Q: The target is a blue light sensor protein, with this sequence: MYNLIYISTATNLFTEYELMDLLDASRANNLKHNVTGMLLYAEGTFIQVLEGDLEQVNKVLAKIANDRRHKNIIELASGPVEKRNFPDWSMGFASVNADILKEFEGYVNPVDKDFIKTNNTNAAVVMLKSFAENNKLN

The starting minibinder is: QVTLEILKKLAERLQKAKDNGQGLAINQIKRVYNINFDLYKAADVSPDEYEELVFYLLKIFELLYKIAQQ

In silico complex, binder last:
Amino acid sequence: MYNLIYISTATNLFTEYELMDLLDASRANNLKHNVTGMLLYAEGTFIQVLEGDLEQVNKVLAKIANDRRHKNIIELASGPVEKRNFPDWSMGFASVNADILKEFEGYVNPVDKDFIKTNNTNAAVVMLKSFAENNKLN
Amino acid sequence: QVTLEILKKLAERLQKAKDNGQGLAINQIKRVYNINFDLYKAADVSPDEYEELVFYLLKIFELLYKIAQQ
Repeated sequence: MYNLIYISTATNLFTEYELMDLLDASRANNLKHNVTGMLLYAEGTFIQVLEGDLEQVNKVLAKIANDRRHKNIIELASGPVEKRNFPDWSMGFASVNADILKEFEGYVNPVDKDFIKTNNTNAAVVMLKSFAENNKLN
Repeated sequence: QVTLEILKKLAERLQKAKDNGQGLAINQIKRVYNINFDLYKAADVSPDEYEELVFYLLKIFELLYKIAQQ
């Protein structure tokens, strides 16, 4: 089991419709590769944890690297892990429609203090929490 | 320890980005800065490891600053 966390910059700001389309496409693609994790978006920045078999994580990352909707991809950390931290791949972003969006599979409301429900010291989890807190996603 | 190795490898990646003249968006630089500071604060290290951890944290901040000036 391997995890990887990266940060990137959207080439253009995403609308909520585009974020929902990204949620649906990413869940479908990651399921094919048995890749789990969490993607957060705030004000033109993406941060994502990918969890899975090393070869499959690399295949998903290669598709992400070729996606022209973002640029300046920086791997923040990577390494072996004993278990998945985010076994249901999900996506978080701030929305005025968050109550409606909570009915959609894979959306997490970042205002919920428990959307990352661990005191886990795994670096990817710490980095995801830091991003959420510093960008007012909680 | 794991946090120290993460900071070392990130410093290497940022050094390469600087050497290649890669630009980063200002918001991305700010976010990488904050994330690594919070990772540093969460690290549970021995006193012997602390000096090296601070060294690599400051190296990352220096590289981010230099990349921002490009």

A: Every structure here is a prediction, and each effect on binding comes from a calculation on the interface rather than a measurement.

Q: What happens with V32I and N34D together, in the binder's second helix?

A: Predicted affinity increases, and this mutant becomes the parent. The larger I32 touches target I7 and L76, as valine does, while D34 adds a negative charge and still rests against target N134. The unchanged contacts don't explain the gain, and this pair alone can't show which edit matters.

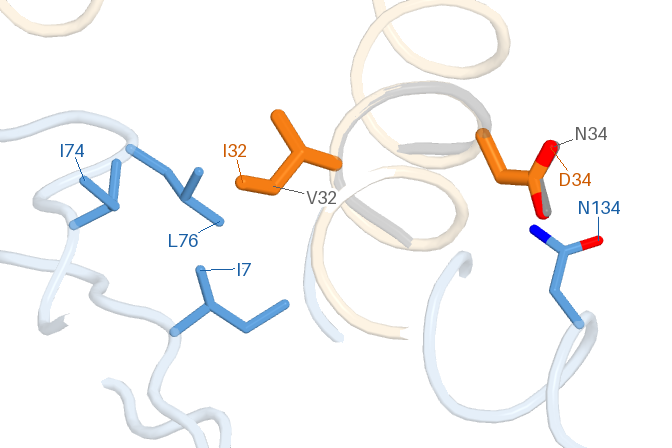
V32I and N34D, with old side chains in gray, new ones in orange, and target I7, I74, L76 and N134 in blue. The close-ups each come from a single predicted structure, whose polar contacts are dashed; the text counts only contacts that most of the models share.

Q: What about R31K, in the same helix?

A: The predicted effect is positive, so K31 is carried forward. Lysine keeps the salt bridge to target E43, the hydrogen bond to N135 and the packing against T45, F131 and N135. It gives up arginine's hydrogen bonds to T45 and the A42 backbone, so perhaps the slimmer cation simply fits better.

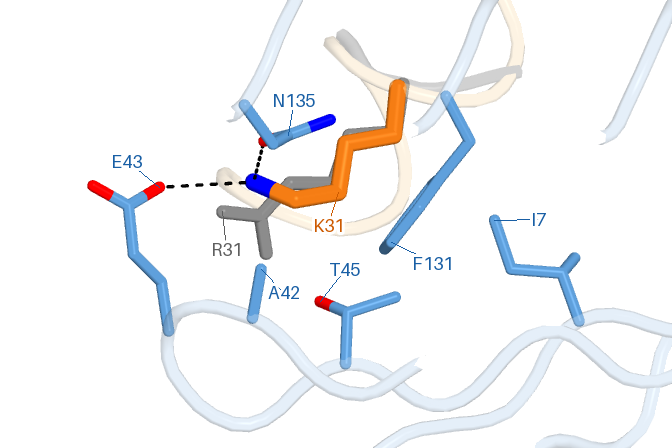
R31K beside target A42, E43, T45, F131 and N135.

Q: And G23K, in the loop between the binder's first two helices?

A: Predicted affinity is about the same, and the parent keeps glycine. Either residue hydrogen-bonds to target N72 through its backbone, which needs no particular side chain. Nearby, binder Q22 gains a hydrogen bond to N72 while binder L24 loses touch with target I74, changes that may offset each other.

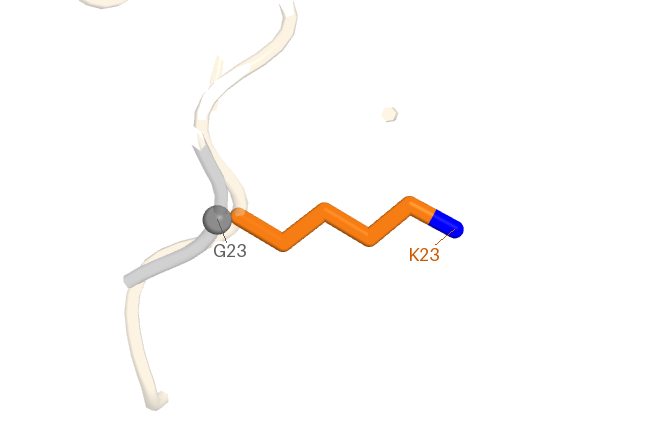
G23K, with no target residue close enough to be drawn.

Q: How does L24Y fare, next door?

A: It is expected to hurt badly. The parent's leucine nestles against target N72 and I74, whereas the mutant can't be placed reliably on the target. A bulky, rigid ring may not fit there, though there are no trustworthy new contacts to confirm that.

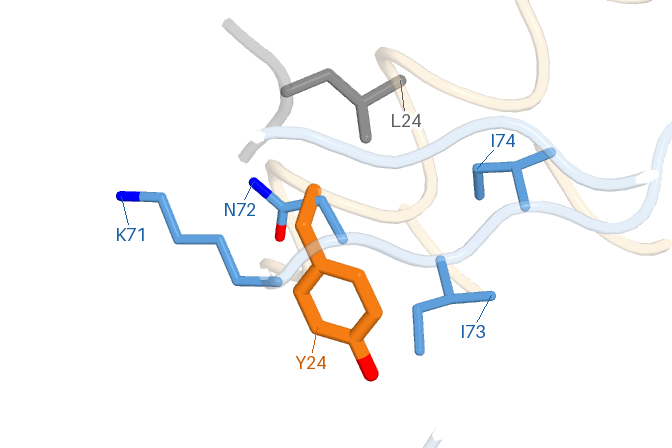
L24Y laid onto the parent's pose, near target K71, N72, I73 and I74.

Q: What does K31Y do?

A: Predicted affinity decreases. Tyrosine retains lysine's packing and its hydrogen bond to target N135, and even reaches target I7, but the salt bridge to E43 is gone. Binder D38 also ends up near the like-charged target E133. Since arginine and lysine both pair with E43, positive charge seems more useful here than extra surface.

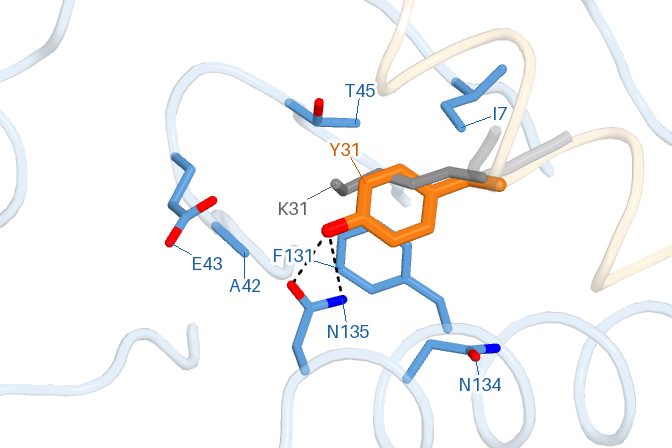
K31Y among target I7, E43, T45, F131 and N135.

Q: What about A17I, in the binder's first helix?

A: This edit is expected to help, and it joins the parent. Alanine makes no lasting contact with the target, but isoleucine reaches target I74, probably burying more of that hydrophobic side chain. Binder Q22 also picks up a hydrogen bond to target N72.

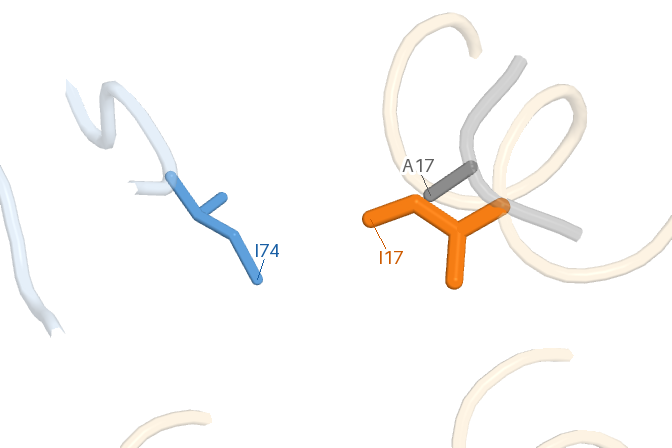
A17I beside target I74.

Q: And I6M, earlier in that helix?

A: The predicted effect is negative. Methionine keeps isoleucine's contact with target A77 and extends to A123, so the contacts don't account for the loss. One possibility is the cost of holding a more flexible side chain still.

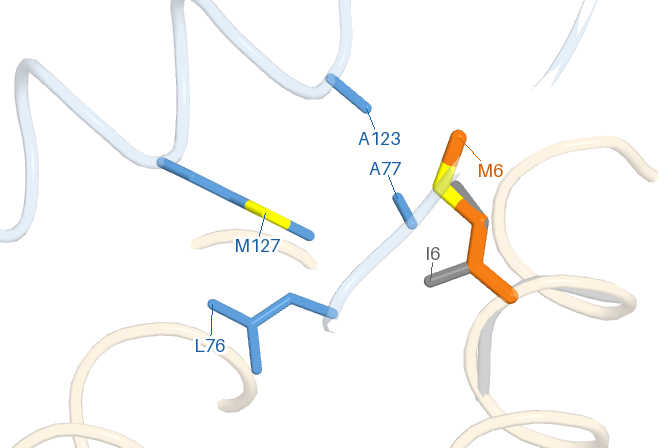
I6M near target L76, A77, A123 and M127.

Q: How does I6V compare with the parent?

A: There is little change in predicted affinity, so I6 stays. Valine lies against target A77 just as isoleucine does. Both branch close to the backbone, unlike methionine, suggesting that a compact hydrophobic residue is enough.

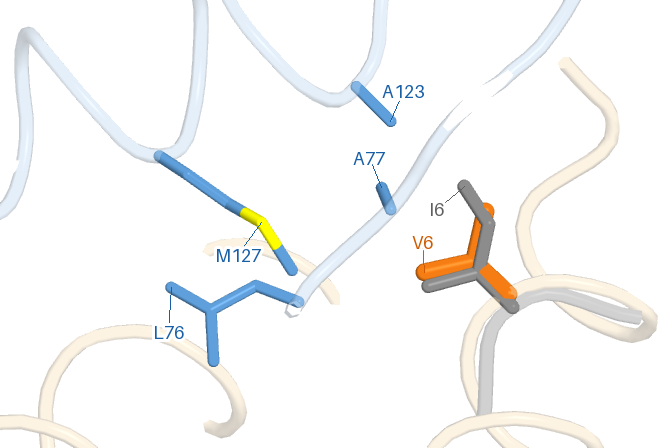
I6V near target L76, A77, A123 and M127.

Q: What happens with Q28S, in the second helix?

A: It is expected to hurt. Serine still hydrogen-bonds to target T9, but lacks glutamine's contact with S8 and its hydrogen bond to the N72 backbone. Glutamine's length apparently lets it link a target strand and a neighboring loop.

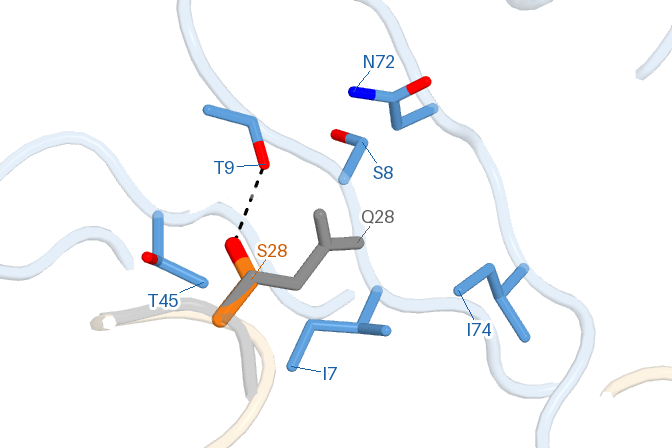
Q28S with target S8, T9 and N72.

Q: And Q28Y together with the loop edit A25M?

A: Predicted affinity decreases sharply, and no dependable binding arrangement emerges. In the parent, A25 only grazes target T9, while Q28 hydrogen-bonds to T9 and the N72 backbone. Larger residues could crowd this polar spot, but neither edit can be blamed individually.

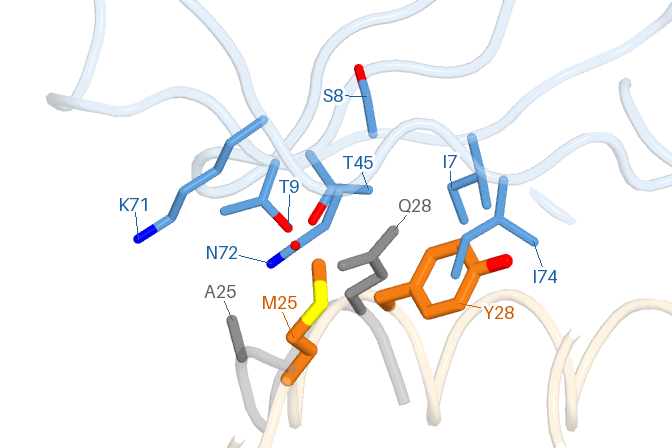
A25M and Q28Y laid onto the parent's pose, near target S8, T9, K71 and N72.

Q: What does L10G do in the first helix?

A: Its predicted effect is negative. Leucine leans on target L76, whereas glycine has no side chain to offer. Binder R13 also loses its hydrogen bond to the target E75 backbone, and binder Q28 its contact with target S8. Glycine tends to loosen helices, which may explain why the disturbance spreads.

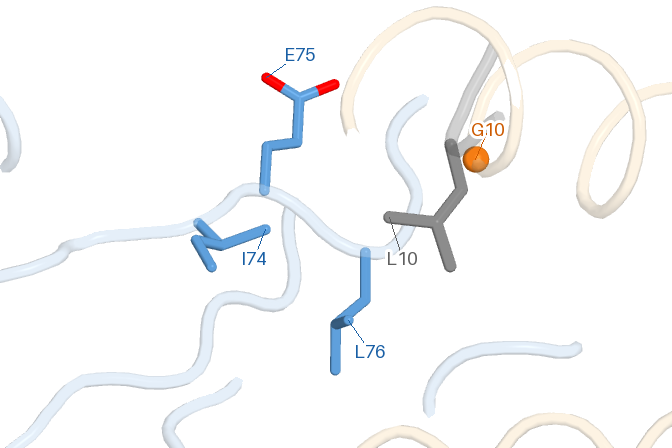
L10G opposite target I74, E75 and L76.

Q: Back in the loop, what about L24M?

A: Predicted affinity decreases. Methionine holds on to target I74 but loses leucine's contact with N72, and the hydrogen bond from binder Q22 to N72 disappears too. Taken with the tyrosine mutant, this suggests that leucine's shape matters, beyond its being hydrophobic.

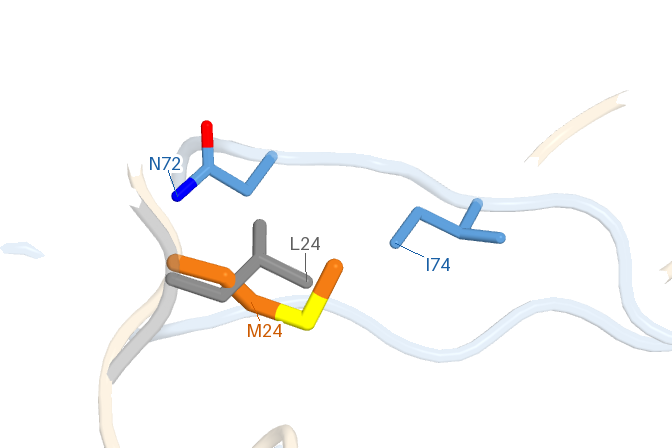
L24M beside target N72 and I74.

Q: What if I32V restores the starting valine?

A: The predicted effect is roughly neutral, and the parent retains I32. Either residue now touches target I7, so the extra carbon seems dispensable. That hints that N34D supplies the earlier paired gain, although the parent has since changed elsewhere.

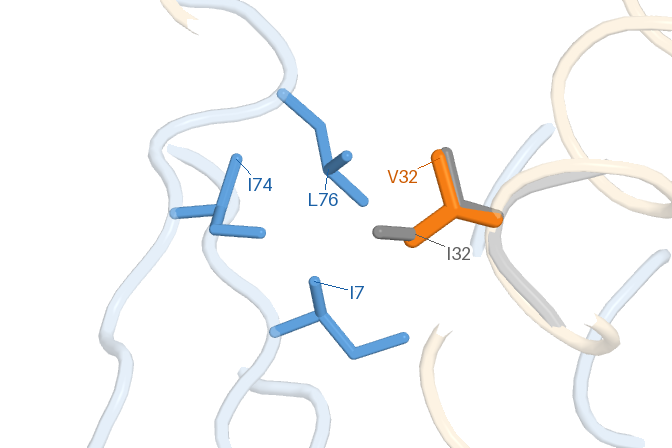
I32V with target I7, I74 and L76.

Q: How about D38E, farther along the second helix?

A: The predicted effect is strongly negative. Aspartate hydrogen-bonds to S130 and N134 on a target helix. Glutamate still touches S130 but makes neither bond, and binder Q28 loses contact with target S8. The charge is unchanged, so the extra methylene probably carries the carboxylate out of position.

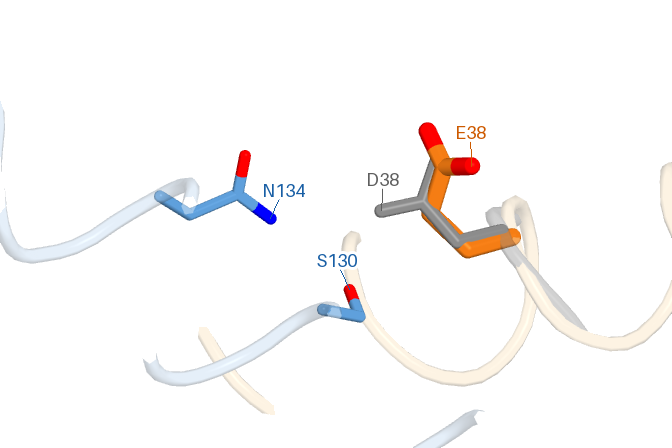
D38E facing target S130 and N134.

Q: And R13Q, in the first helix?

A: Predicted affinity holds about steady, so R13 remains. Glutamine preserves the hydrogen bond to the target E75 backbone, while giving up arginine's salt bridge and packing with that residue. Binder L10 also slips off target L76. The salt bridge therefore looks dispensable here.

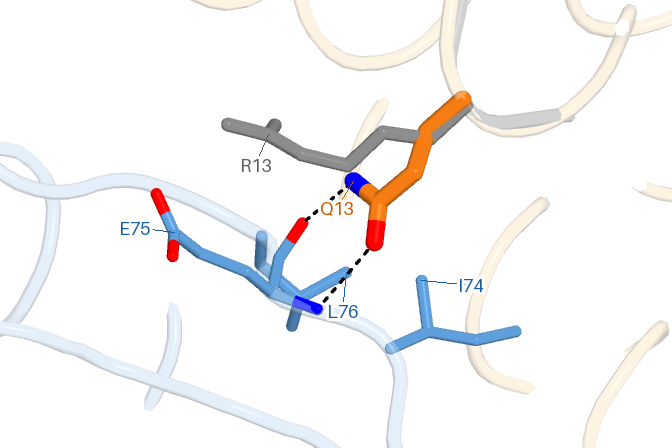
R13Q near target I74, E75 and L76.

Q: What about R13Y combined with I35L, in the second helix?

A: Together they are expected to hurt greatly, and the mutant's position on the target is uncertain. In the parent, R13 engages target E75, while I35 sits among the hydrophobic target residues L76, M127 and F131. Tyrosine might disrupt the polar contact, or leucine's different branching might spoil the fit, but the pair doesn't separate these possibilities.

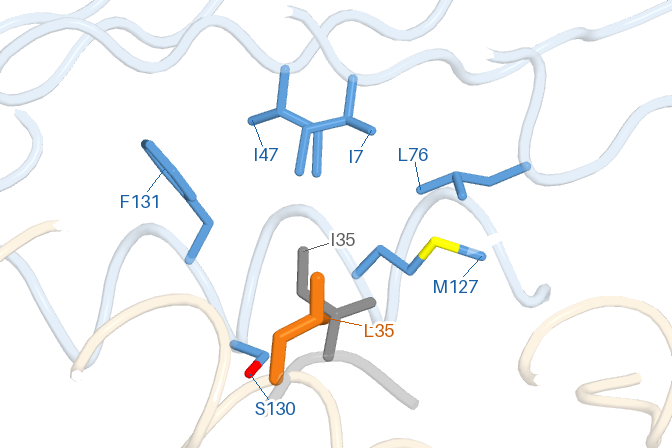
I35L among target I7, I47, L76, M127 and F131.

Q: What does R13A do?

A: Predicted affinity decreases steeply. Alanine merely brushes target I74 and E75, without the salt bridge or backbone hydrogen bond. The interface also shifts: binder L10, I35 and L39 lose contact with target L76, F131 and A123, respectively, while binder V2 meets target A123 and V126, and binder I6 reaches A123. Because glutamine is tolerated, the hydrogen bond to the E75 backbone is the likelier anchor.

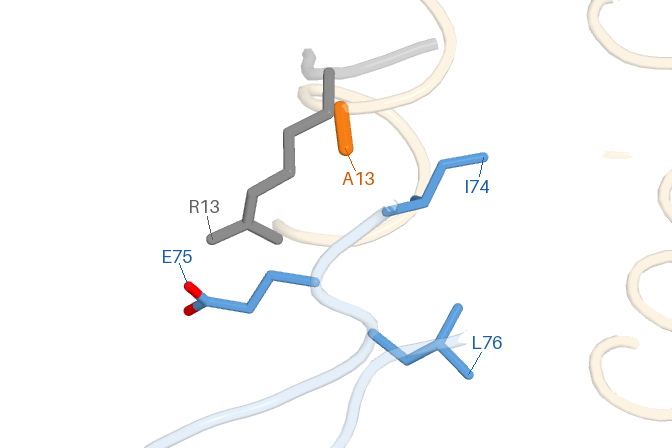
R13A near target I74, E75 and L76.

Q: Which design comes out best overall?

A: The parent carrying A17I, R31K, V32I and N34D, with a confidently modelled interface and predicted affinity far above the start. Its sequence is: QVTLEILKKLAERLQKIKDNGQGLAINQIKKIYDINFDLYKAADVSPDEYEELVFYLLKIFELLYKIAQQ

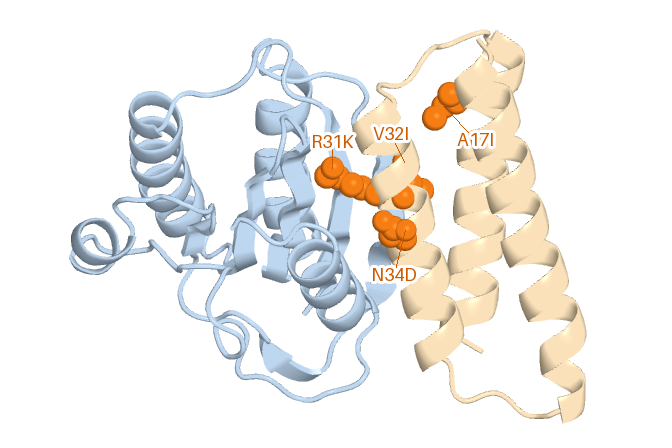
The whole final complex, with the target in pale blue, the binder in pale orange and side chains that differ from the start as orange spheres.

Q: What does this target want from a binder?

A: The predictions favor well-fitted hydrophobic side chains along the target strand from I74 to A77: isoleucine or valine at binder position 6, leucine at 10 and 24, and isoleucine at 17. Isoleucine or valine at 32 covers target I7. Binder I35 and L39 extend the packing onto a target helix, though neither is varied alone.

Among polar binder residues, they favor arginine or glutamine at 13 for the target E75 backbone, glutamine at 28 for target T9 and N72, lysine at 31 for target E43, and aspartate at 38 for target S130 and N134. Aspartate at 34 may also help.

They disfavor trimming binder positions 10, 13 or 28 to very small residues, methionine at 6 or 24, tyrosine at 24 or 31, and lengthening D38 by even one carbon.